The binder covered a mostly helical surface of the allophycocyanin alpha chain from Cyanophyceae: the N-terminal helix, the loop after it, the next helices along and a hydrophobic patch from later in the chain. Nonpolar side chains lined much of this surface, with acidic ones along its edge.

Target sequence: MFKPLTRLTIDADGRYATDQELQFLQDFLDTAETRVSAYEKIRDNEEQIIHRWEAQKRSLPQDTFHMGDRDVTEICRRDMTNVFRCSITAILFGDLDRLREGLLIWYQTIVRAYNYTEYAKISYKVIQETVKDFLEPDEVAMVLPALKLDHTILSS

Starting binder, a 67-residue minibinder: GLIVHYYDKDGKHLMLPLRMPDNERNVRRILQMIRVFKRDVKLAKFAPYTIVVRDDSGKELLRKLIN

Structure prediction before any mutation:
Amino acid sequence: MFKPLTRLTIDADGRYATDQELQFLQDFLDTAETRVSAYEKIRDNEEQIIHRWEAQKRSLPQDTFHMGDRDVTEICRRDMTNVFRCSITAILFGDLDRLREGLLIWYQTIVRAYNYTEYAKISYKVIQETVKDFLEPDEVAMVLPALKLDHTILSS
Amino acid sequence: GLIVHYYDKDGKHLMLPLRMPDNERNVRRILQMIRVFKRDVKLAKFAPYTIVVRDDSGKELLRKLIN
């Protein structure tokens, strides 16, 4: 859970940590307020963010809420909500590896099996724009790496 | 040098110790880490736990409970 700290203790086992390694840890800790603020804003505004995302996605000329005759609106909303929660948690703790290995690689197989890849591509791109309406610019910069990882893996 | 240990509520190690040269800059880094973890409990997640700093002789220099 202290991934940057835990990683450092493993990498420096049996020696002194270098000044550069300690500076990296210090710089991560210096962003703590920004990461907590982004996390809390997303947690507290989750419903509004998901509604805004849905509206933005619906404004696109391409129908992204039907797969053939099947209405997949509720599946898309539930899945975006779950992935979004995991993504902001990963940013809070500096643990994108857990996001990738603990969720995204597994969920990618589900997306492929149900032939949802094109819808995932759109969904996880749109959310990157949606969050800009709820976060300050430095908070957006903080969360984008996780949201881009979601897009990269789930649209493959 | 300075050796930073992290213990859970049962006295078990949460992770490997962090070792660094004994100088004022690194003392300040340790104190900053403690301040951030006390203030931002979400980053700590495994509260309560204890941070203990020792020198190379094993002498305890600092002990701080994070709640």

All structures and binding effects here were predicted by computer, and none was measured in a laboratory. Each round made substitutions in the current lead, the best design up to that point.

## Round 1: L16→Y, R19→Y

Binder loop residue L16 lay against target T9, I10 and D13. R19, on the second strand, touched target R15 and Y16 and shared a backbone hydrogen bond with A17. Put simply, the two tyrosines were predicted to make the binder stick far less tightly. It moved to a different pose, with position 16 against target C86 and L103 and position 19 against R78. The bulky rings may not have fitted the original site.

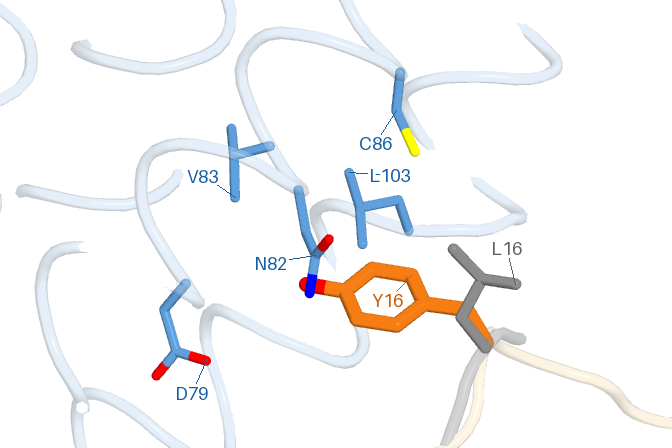
L16→Y near target C86 and L103, with the old binder laid onto the new pose (old side chain gray, new orange, target blue). Throughout, dashed lines are the polar contacts of just the one model drawn; some don't hold up in repeat predictions, and the text doesn't count them.

## Round 2: R19→Q, F46→A

Binder R19 ran alongside the target's R15–A17 loop, while F46, in a distant binder loop, touched target M1. Honestly, this mutant looked like a large step backward in the prediction. No reliable pose emerged. Trimming side chains at both ends of the interface may have removed too much contact.

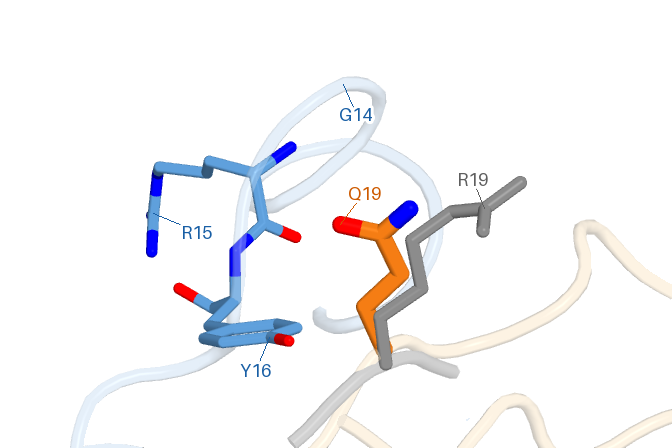
R19→Q laid onto the earlier pose, beside target G14, R15 and Y16.

## Round 3: P21→Y, V36→M

Binder loop residue P21 rested on target Y16, and V36, in the first helix, met target L29. The binder with both substitutions was a far weaker predicted hit than the current lead and could not be placed with confidence. Proline restricts the backbone, so losing it may have loosened the loop, though the longer methionine could also have interfered.

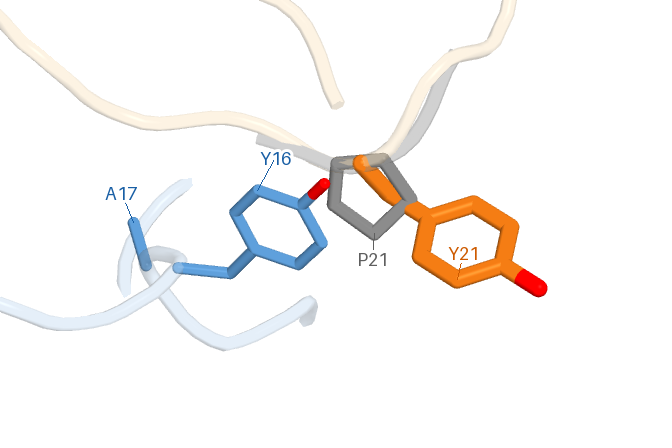
P21→Y laid onto the earlier pose, beside target Y16 and A17.

## Round 4: R25→I, N26→Y, F46→W

In the binder's first helix, R25 formed a salt bridge with target D19 and N26 grazed target L22. Binder F46 touched target M1. These substitutions were predicted to loosen binding greatly. The pose changed, leaving I25 and Y26 without lasting contacts and W46 against target W106. Isoleucine cannot form the salt bridge, which was one plausible cause.

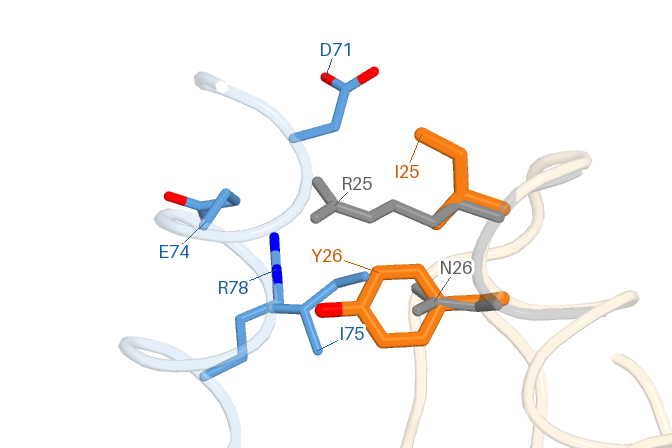
N26→Y and R25→I near target D71, E74, I75 and R78, with the old binder laid onto the new pose.

## Round 5: Y6→H, P21→L

Y6, on the binder's first strand, contacted target L5, and binder P21 sat against target Y16. In the model, this mutant looked like a major setback, with no dependable pose. Histidine offers less nonpolar surface than tyrosine, and leucine lacks proline's rigidity, so either could have contributed.

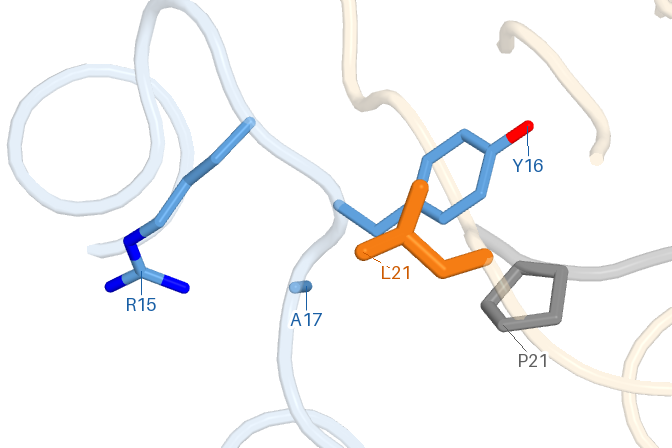
P21→L laid onto the earlier pose, beside target R15, Y16 and A17.

## Round 6: Y6→L, M15→F

Binder Y6 and loop residue M15 both touched target L5, and M15 also reached T9. The resulting binder was a much weaker predicted hit than the current lead, and its position was unresolved. Both new residues were hydrophobic, which suggested that shape also mattered along the target's first helix.

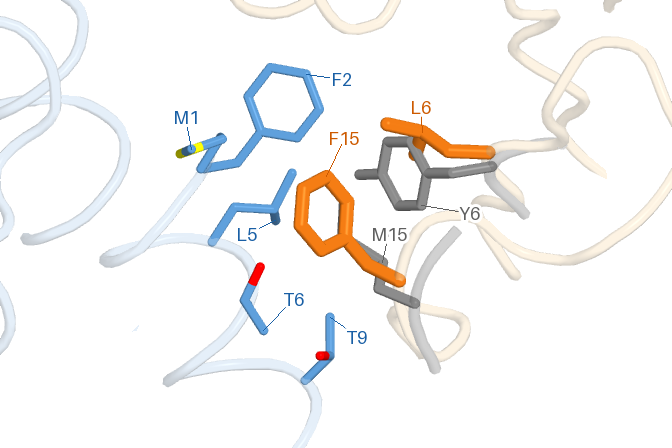
M15→F and Y6→L laid onto the earlier pose, near target F2, L5, T6 and T9.

## Round 7: L18→F, M20→V

On the binder's second strand, L18 nestled against target L8 and L22, and M20 also met L22. Put simply, the pair was expected to make binding far weaker. No convincing complex formed in the model. A larger ring beside a shorter, branched side chain may have fitted these target leucines poorly.

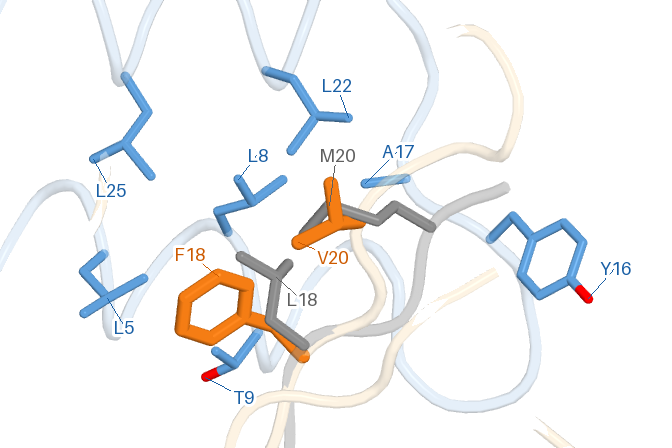
L18→F and M20→V laid onto the earlier pose, near target L8, L22 and L25.

## Round 8: D40→N, L43→G

Late in the binder's first helix, D40 only brushed target A32 and V36, while L43 contacted target L92. The mutant looked like an improvement in predicted binding and became the current lead. N40 now touched target E33, G43 had no consistent partner, and binder V41 gained target F2. Removing a negative charge near target E33 may have eased repulsion, although neither substitution was tested alone.

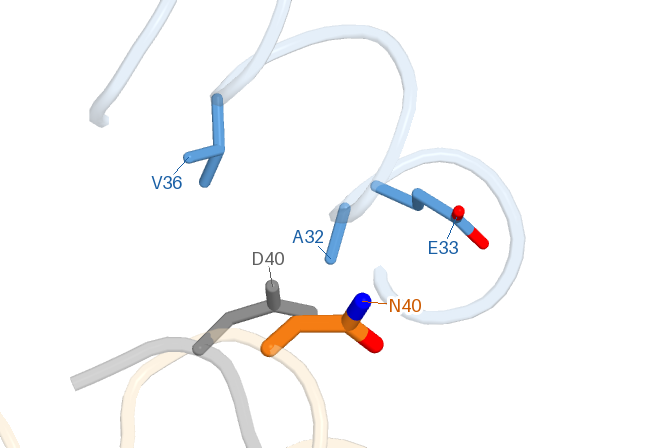
D40→N beside target A32, E33 and V36.

## Round 9: M33→I, D56→E

Binder helix residue M33 leaned on target L29, and loop residue D56 hydrogen-bonded to target Y16. The binder carrying both changes was a far weaker computed hit than the current lead, with no trustworthy pose. Though conservative, the substitutions added branching in a helix and lengthened a hydrogen-bonding side chain, either of which might have spoiled the fit.

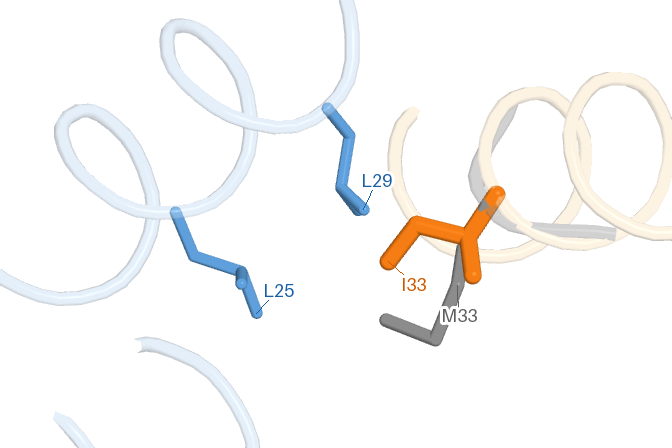
M33→I laid onto the earlier pose, beside target L25 and L29.

## Round 10: G1→K, N26→E

The backbone of binder G1 hydrogen-bonded to target Y16, and binder N26 skimmed target L22. Together the substitutions were predicted to make the binder hold on much less tightly. Its placement became uncertain. Lysine may have crowded the terminus, or the new glutamate may have been repelled by nearby target D19.

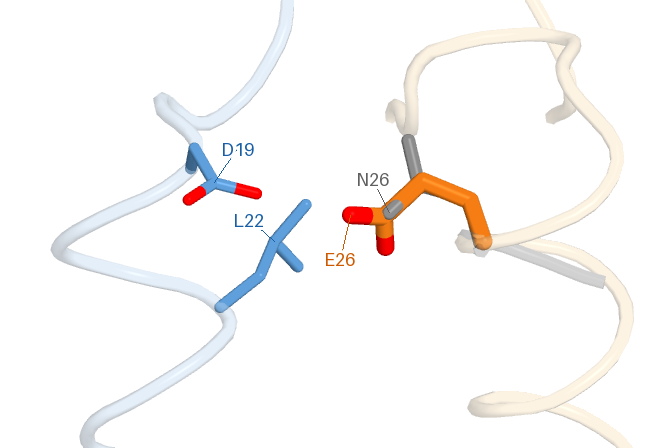
N26→E laid onto the earlier pose, beside target D19 and L22.

## Round 11: R25→Q, R29→E, F46→V

Binder R25 and R29 both formed salt bridges with target D19, and R29 also touched L22 and hydrogen-bonded to Q23 and Q26. Binder F46 contacted target M1, F2 and F93. Honestly, the prediction made this mutant look like a long step backward. No credible pose remained. Removing both positive charges and putting an acid near target D19 probably hurt, and valine also offered less hydrophobic surface.

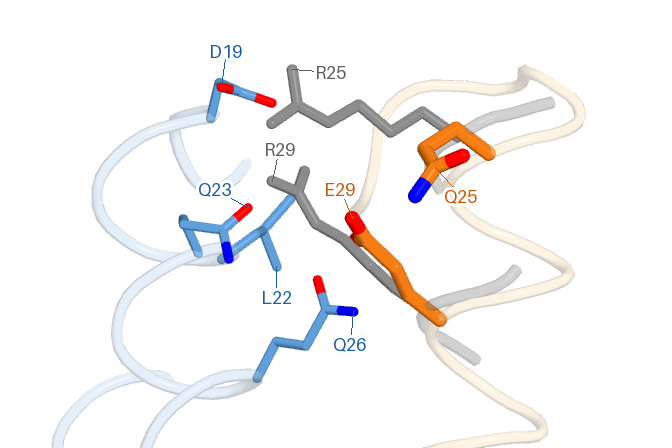
R29→E and R25→Q laid onto the earlier pose, near target D19, L22, Q23 and Q26.

## Round 12: L18→R, P21→G, Q32→E

Binder L18 touched target L8, P21 lay on target Y16, and helix residue Q32 hydrogen-bonded to target D30. This binder was a much weaker predicted hit than the current lead and found no settled position. Each change had a plausible cost: a charge among leucines, a floppier loop, and an acid facing an acid.

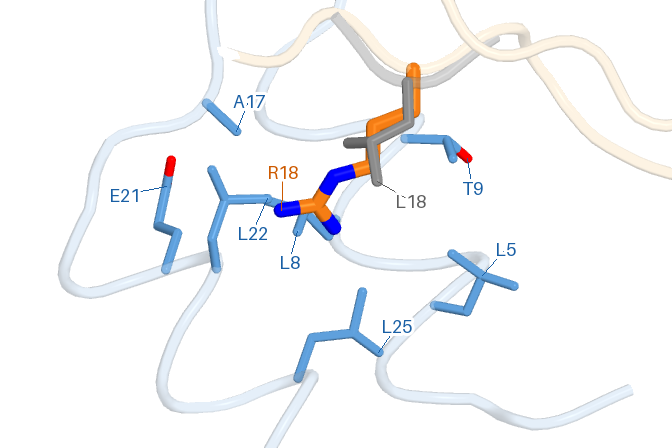
L18→R laid onto the earlier pose, near target L5, L8, L22 and L25.

## Round 13: R29→L, N40→W

Binder R29 paired with target D19 and also contacted L22, Q23 and Q26, while binder N40 touched target E33. Put simply, the binder was predicted to stick about as well as before, and the current lead was kept. The new leucine met target L22 and Q26, and the tryptophan reached M1, F2, L92 and F93. Added hydrophobic contact may have offset the lost salt bridge, along with the contacts lost from binder V41 to target F2 and from binder F46 to target M1.

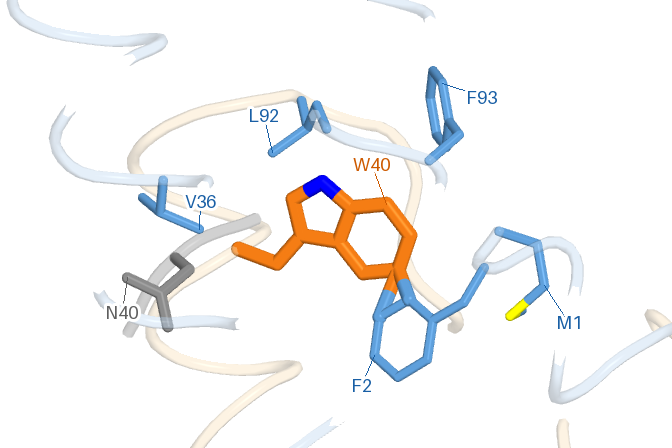
N40→W near target M1, F2, L92 and F93, with the old binder laid onto the new pose.

## Round 14: R25→K, F46→L

Binder R25 held a salt bridge to target D19, and binder F46 lay against target M1, F2 and F93. The mutant looked like a step forward in the model and became the current lead. K25 kept the salt bridge, and L46 contacted target F2, L92 and F93. Binder R39 gained a contact with target E33 and a salt bridge to E40, and binder V36 reached target F2, while binder N40 and V41 lost their partners. Preserving charge and hydrophobic character probably allowed this favorable rearrangement.

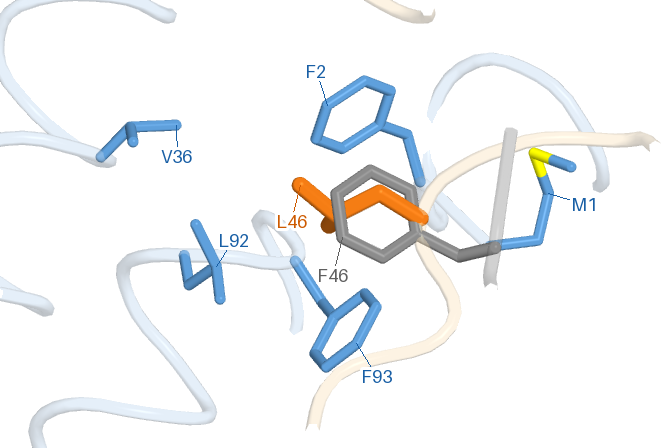
F46→L among target M1, F2, L92 and F93.

## Round 15: G43→L, L46→F, A47→E

Binder G43 had no regular contact, L46 sat against target F2, L92 and F93, and neighboring A47 just reached target M1. The binder with these substitutions was a stronger predicted hit and took over as the current lead. The restored L43 now contacted target V36, Y39, E40 and L92, and the restored F46 met F93 and R98. E47 had no steady partner. Binder L14 and M15 gained target F2, though a few contacts elsewhere disappeared.

The wider reach of L43 may have helped, but the three changes were not separated. Since positions 43 and 46 had regained their starting residues, the earlier gains evidently did not require keeping glycine and leucine there.

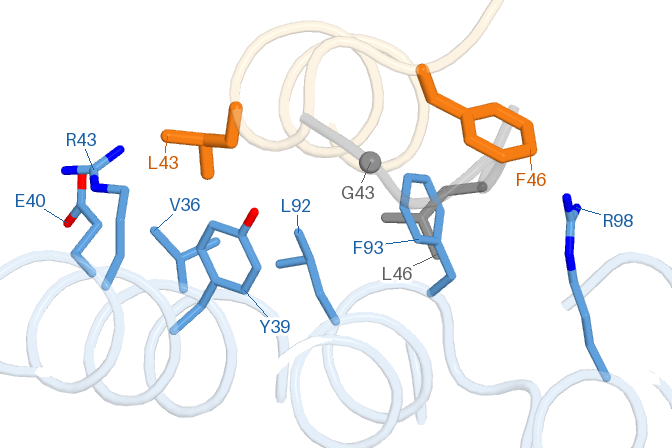
L46→F and G43→L near target V36, Y39, L92, F93 and R98, with the old binder laid onto the new pose.

## Round 16: M15→V, L18→Y, R19→E

Binder M15 touched target F2, L5, T6 and T9, L18 met target L8, T9 and L22, and R19 followed the target's R15–A17 loop. The three substitutions were predicted to weaken the binder's grip greatly. It adopted another pose, with V15 against target G102 and W106, Y18 against D79, Y107 and I110, and E19 bonded through its backbone to R78. Reshaping so much of this segment probably undid its fit to the original site.

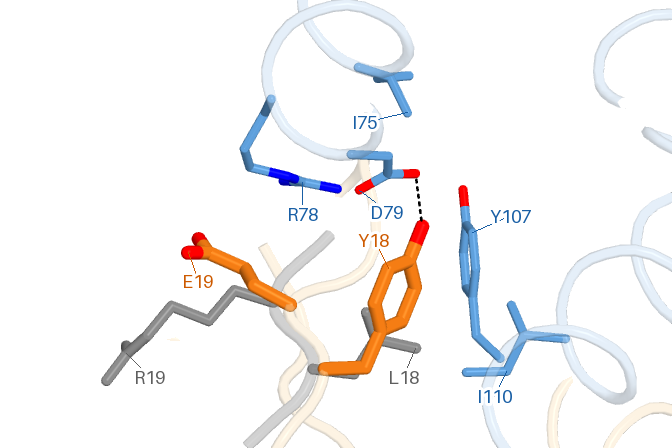
L18→Y and R19→E near target R78, D79, Y107 and I110, with the old binder laid onto the new pose.

## Round 17: M15→I, R29→Y

Binder M15 spanned target F2, L5, T6 and T9. Binder R29 bridged to target D19, touched L22 and hydrogen-bonded to Q26. Honestly, this mutant looked like a step backward in predicted binding. I15 contacted target M1, L5 and T6. Y29 lay along target L22, L25, Q26 and L29 and hydrogen-bonded to the backbone of L22 and Q26, but binder Q32 lost its bonds to target Q26 and D30. As the salt bridge had been dispensable in round 13, the loss may have reflected these further disruptions.

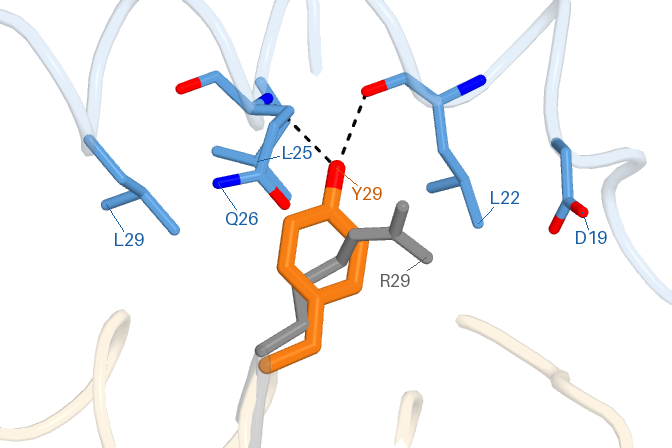
R29→Y beside target D19, L22, L25, Q26 and L29.

## Round 18: L16→V, R19→D, R39→H

Binder L16 covered target T9, I10 and D13, and R19 lay along target R15–A17. Binder helix residue R39 formed a salt bridge with target E33 and touched V36. This variant was a far weaker computed hit than the current lead, and no pose could be assigned reliably. All three side chains became shorter and two lost their positive charge, which probably weakened both ends of the interface.

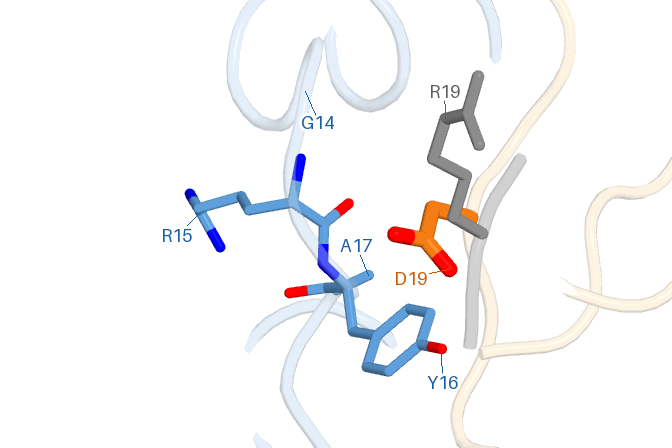
R19→D laid onto the earlier pose, beside target G14, R15, Y16 and A17.

## Round 19: L16→T, F37→L, N40→R

Binder L16 contacted target T9, I10 and D13, and helix residue F37 sat among target M1, L5, L25 and F28. Binder N40 touched target L92 and F93 and hydrogen-bonded to the L92 backbone. Put simply, the binder was expected to stick far less tightly. T16 kept only target D13, L37 met only F2, and R40 touched F2 and F93 without the hydrogen bond. The smaller residues at 16 and 37 probably left hydrophobic surface uncovered, while arginine brought a charge to a nonpolar patch.

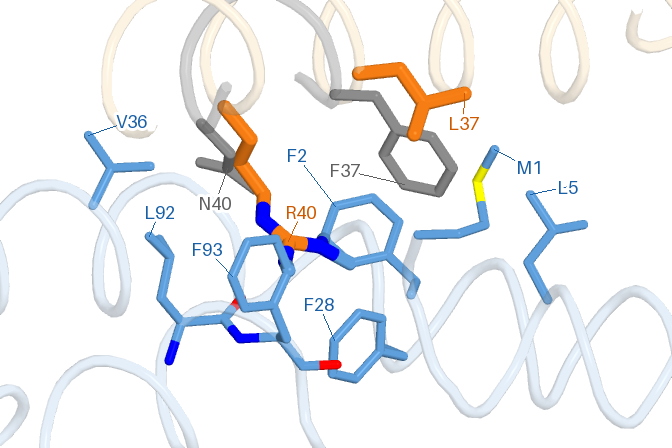
N40→R and F37→L near target F2, L5, F28, L92 and F93.

## What the predictions favor

The best design came from round 15. It had a confidently modelled interface and was predicted to bind far better than the start, from which it differed only by R25→K, D40→N and A47→E.

Final binder: GLIVHYYDKDGKHLMLPLRMPDNEKNVRRILQMIRVFKRNVKLAKFEPYTIVVRDDSGKELLRKLIN

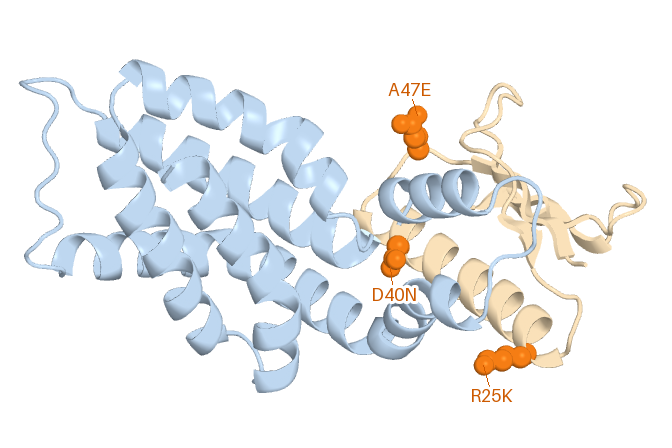
The final complex, with the target pale blue, the binder pale orange and side chains that differ from the start as orange spheres.

Every round changed several residues, so preferences at single positions remained inferences. Along the target's first helix and loop, the predictions favored the original binder M15, L16, L18 and M20 for hydrophobic contact, R19 against target R15–A17, and P21 against target Y16. Every variant that altered one of these fared worse.

On the binder's helix, they favored nonpolar M33 and V36 against target L29, and aromatic F37 against target L5, L25 and F28. The patch around target L92 and F93 suited neutral N40, L43, and phenylalanine or leucine at binder position 46. The acidic edge suited lysine or arginine at binder position 25 and R29 facing target D19, Q32 facing D30, and R39 facing E33, although R29 was replaceable in one combination.

The predictions argued against placing acids opposite target D19 or D30, putting charges into the hydrophobic patches, shrinking binder L16 or F37, and adding bulky rings to the binder's 15–21 segment.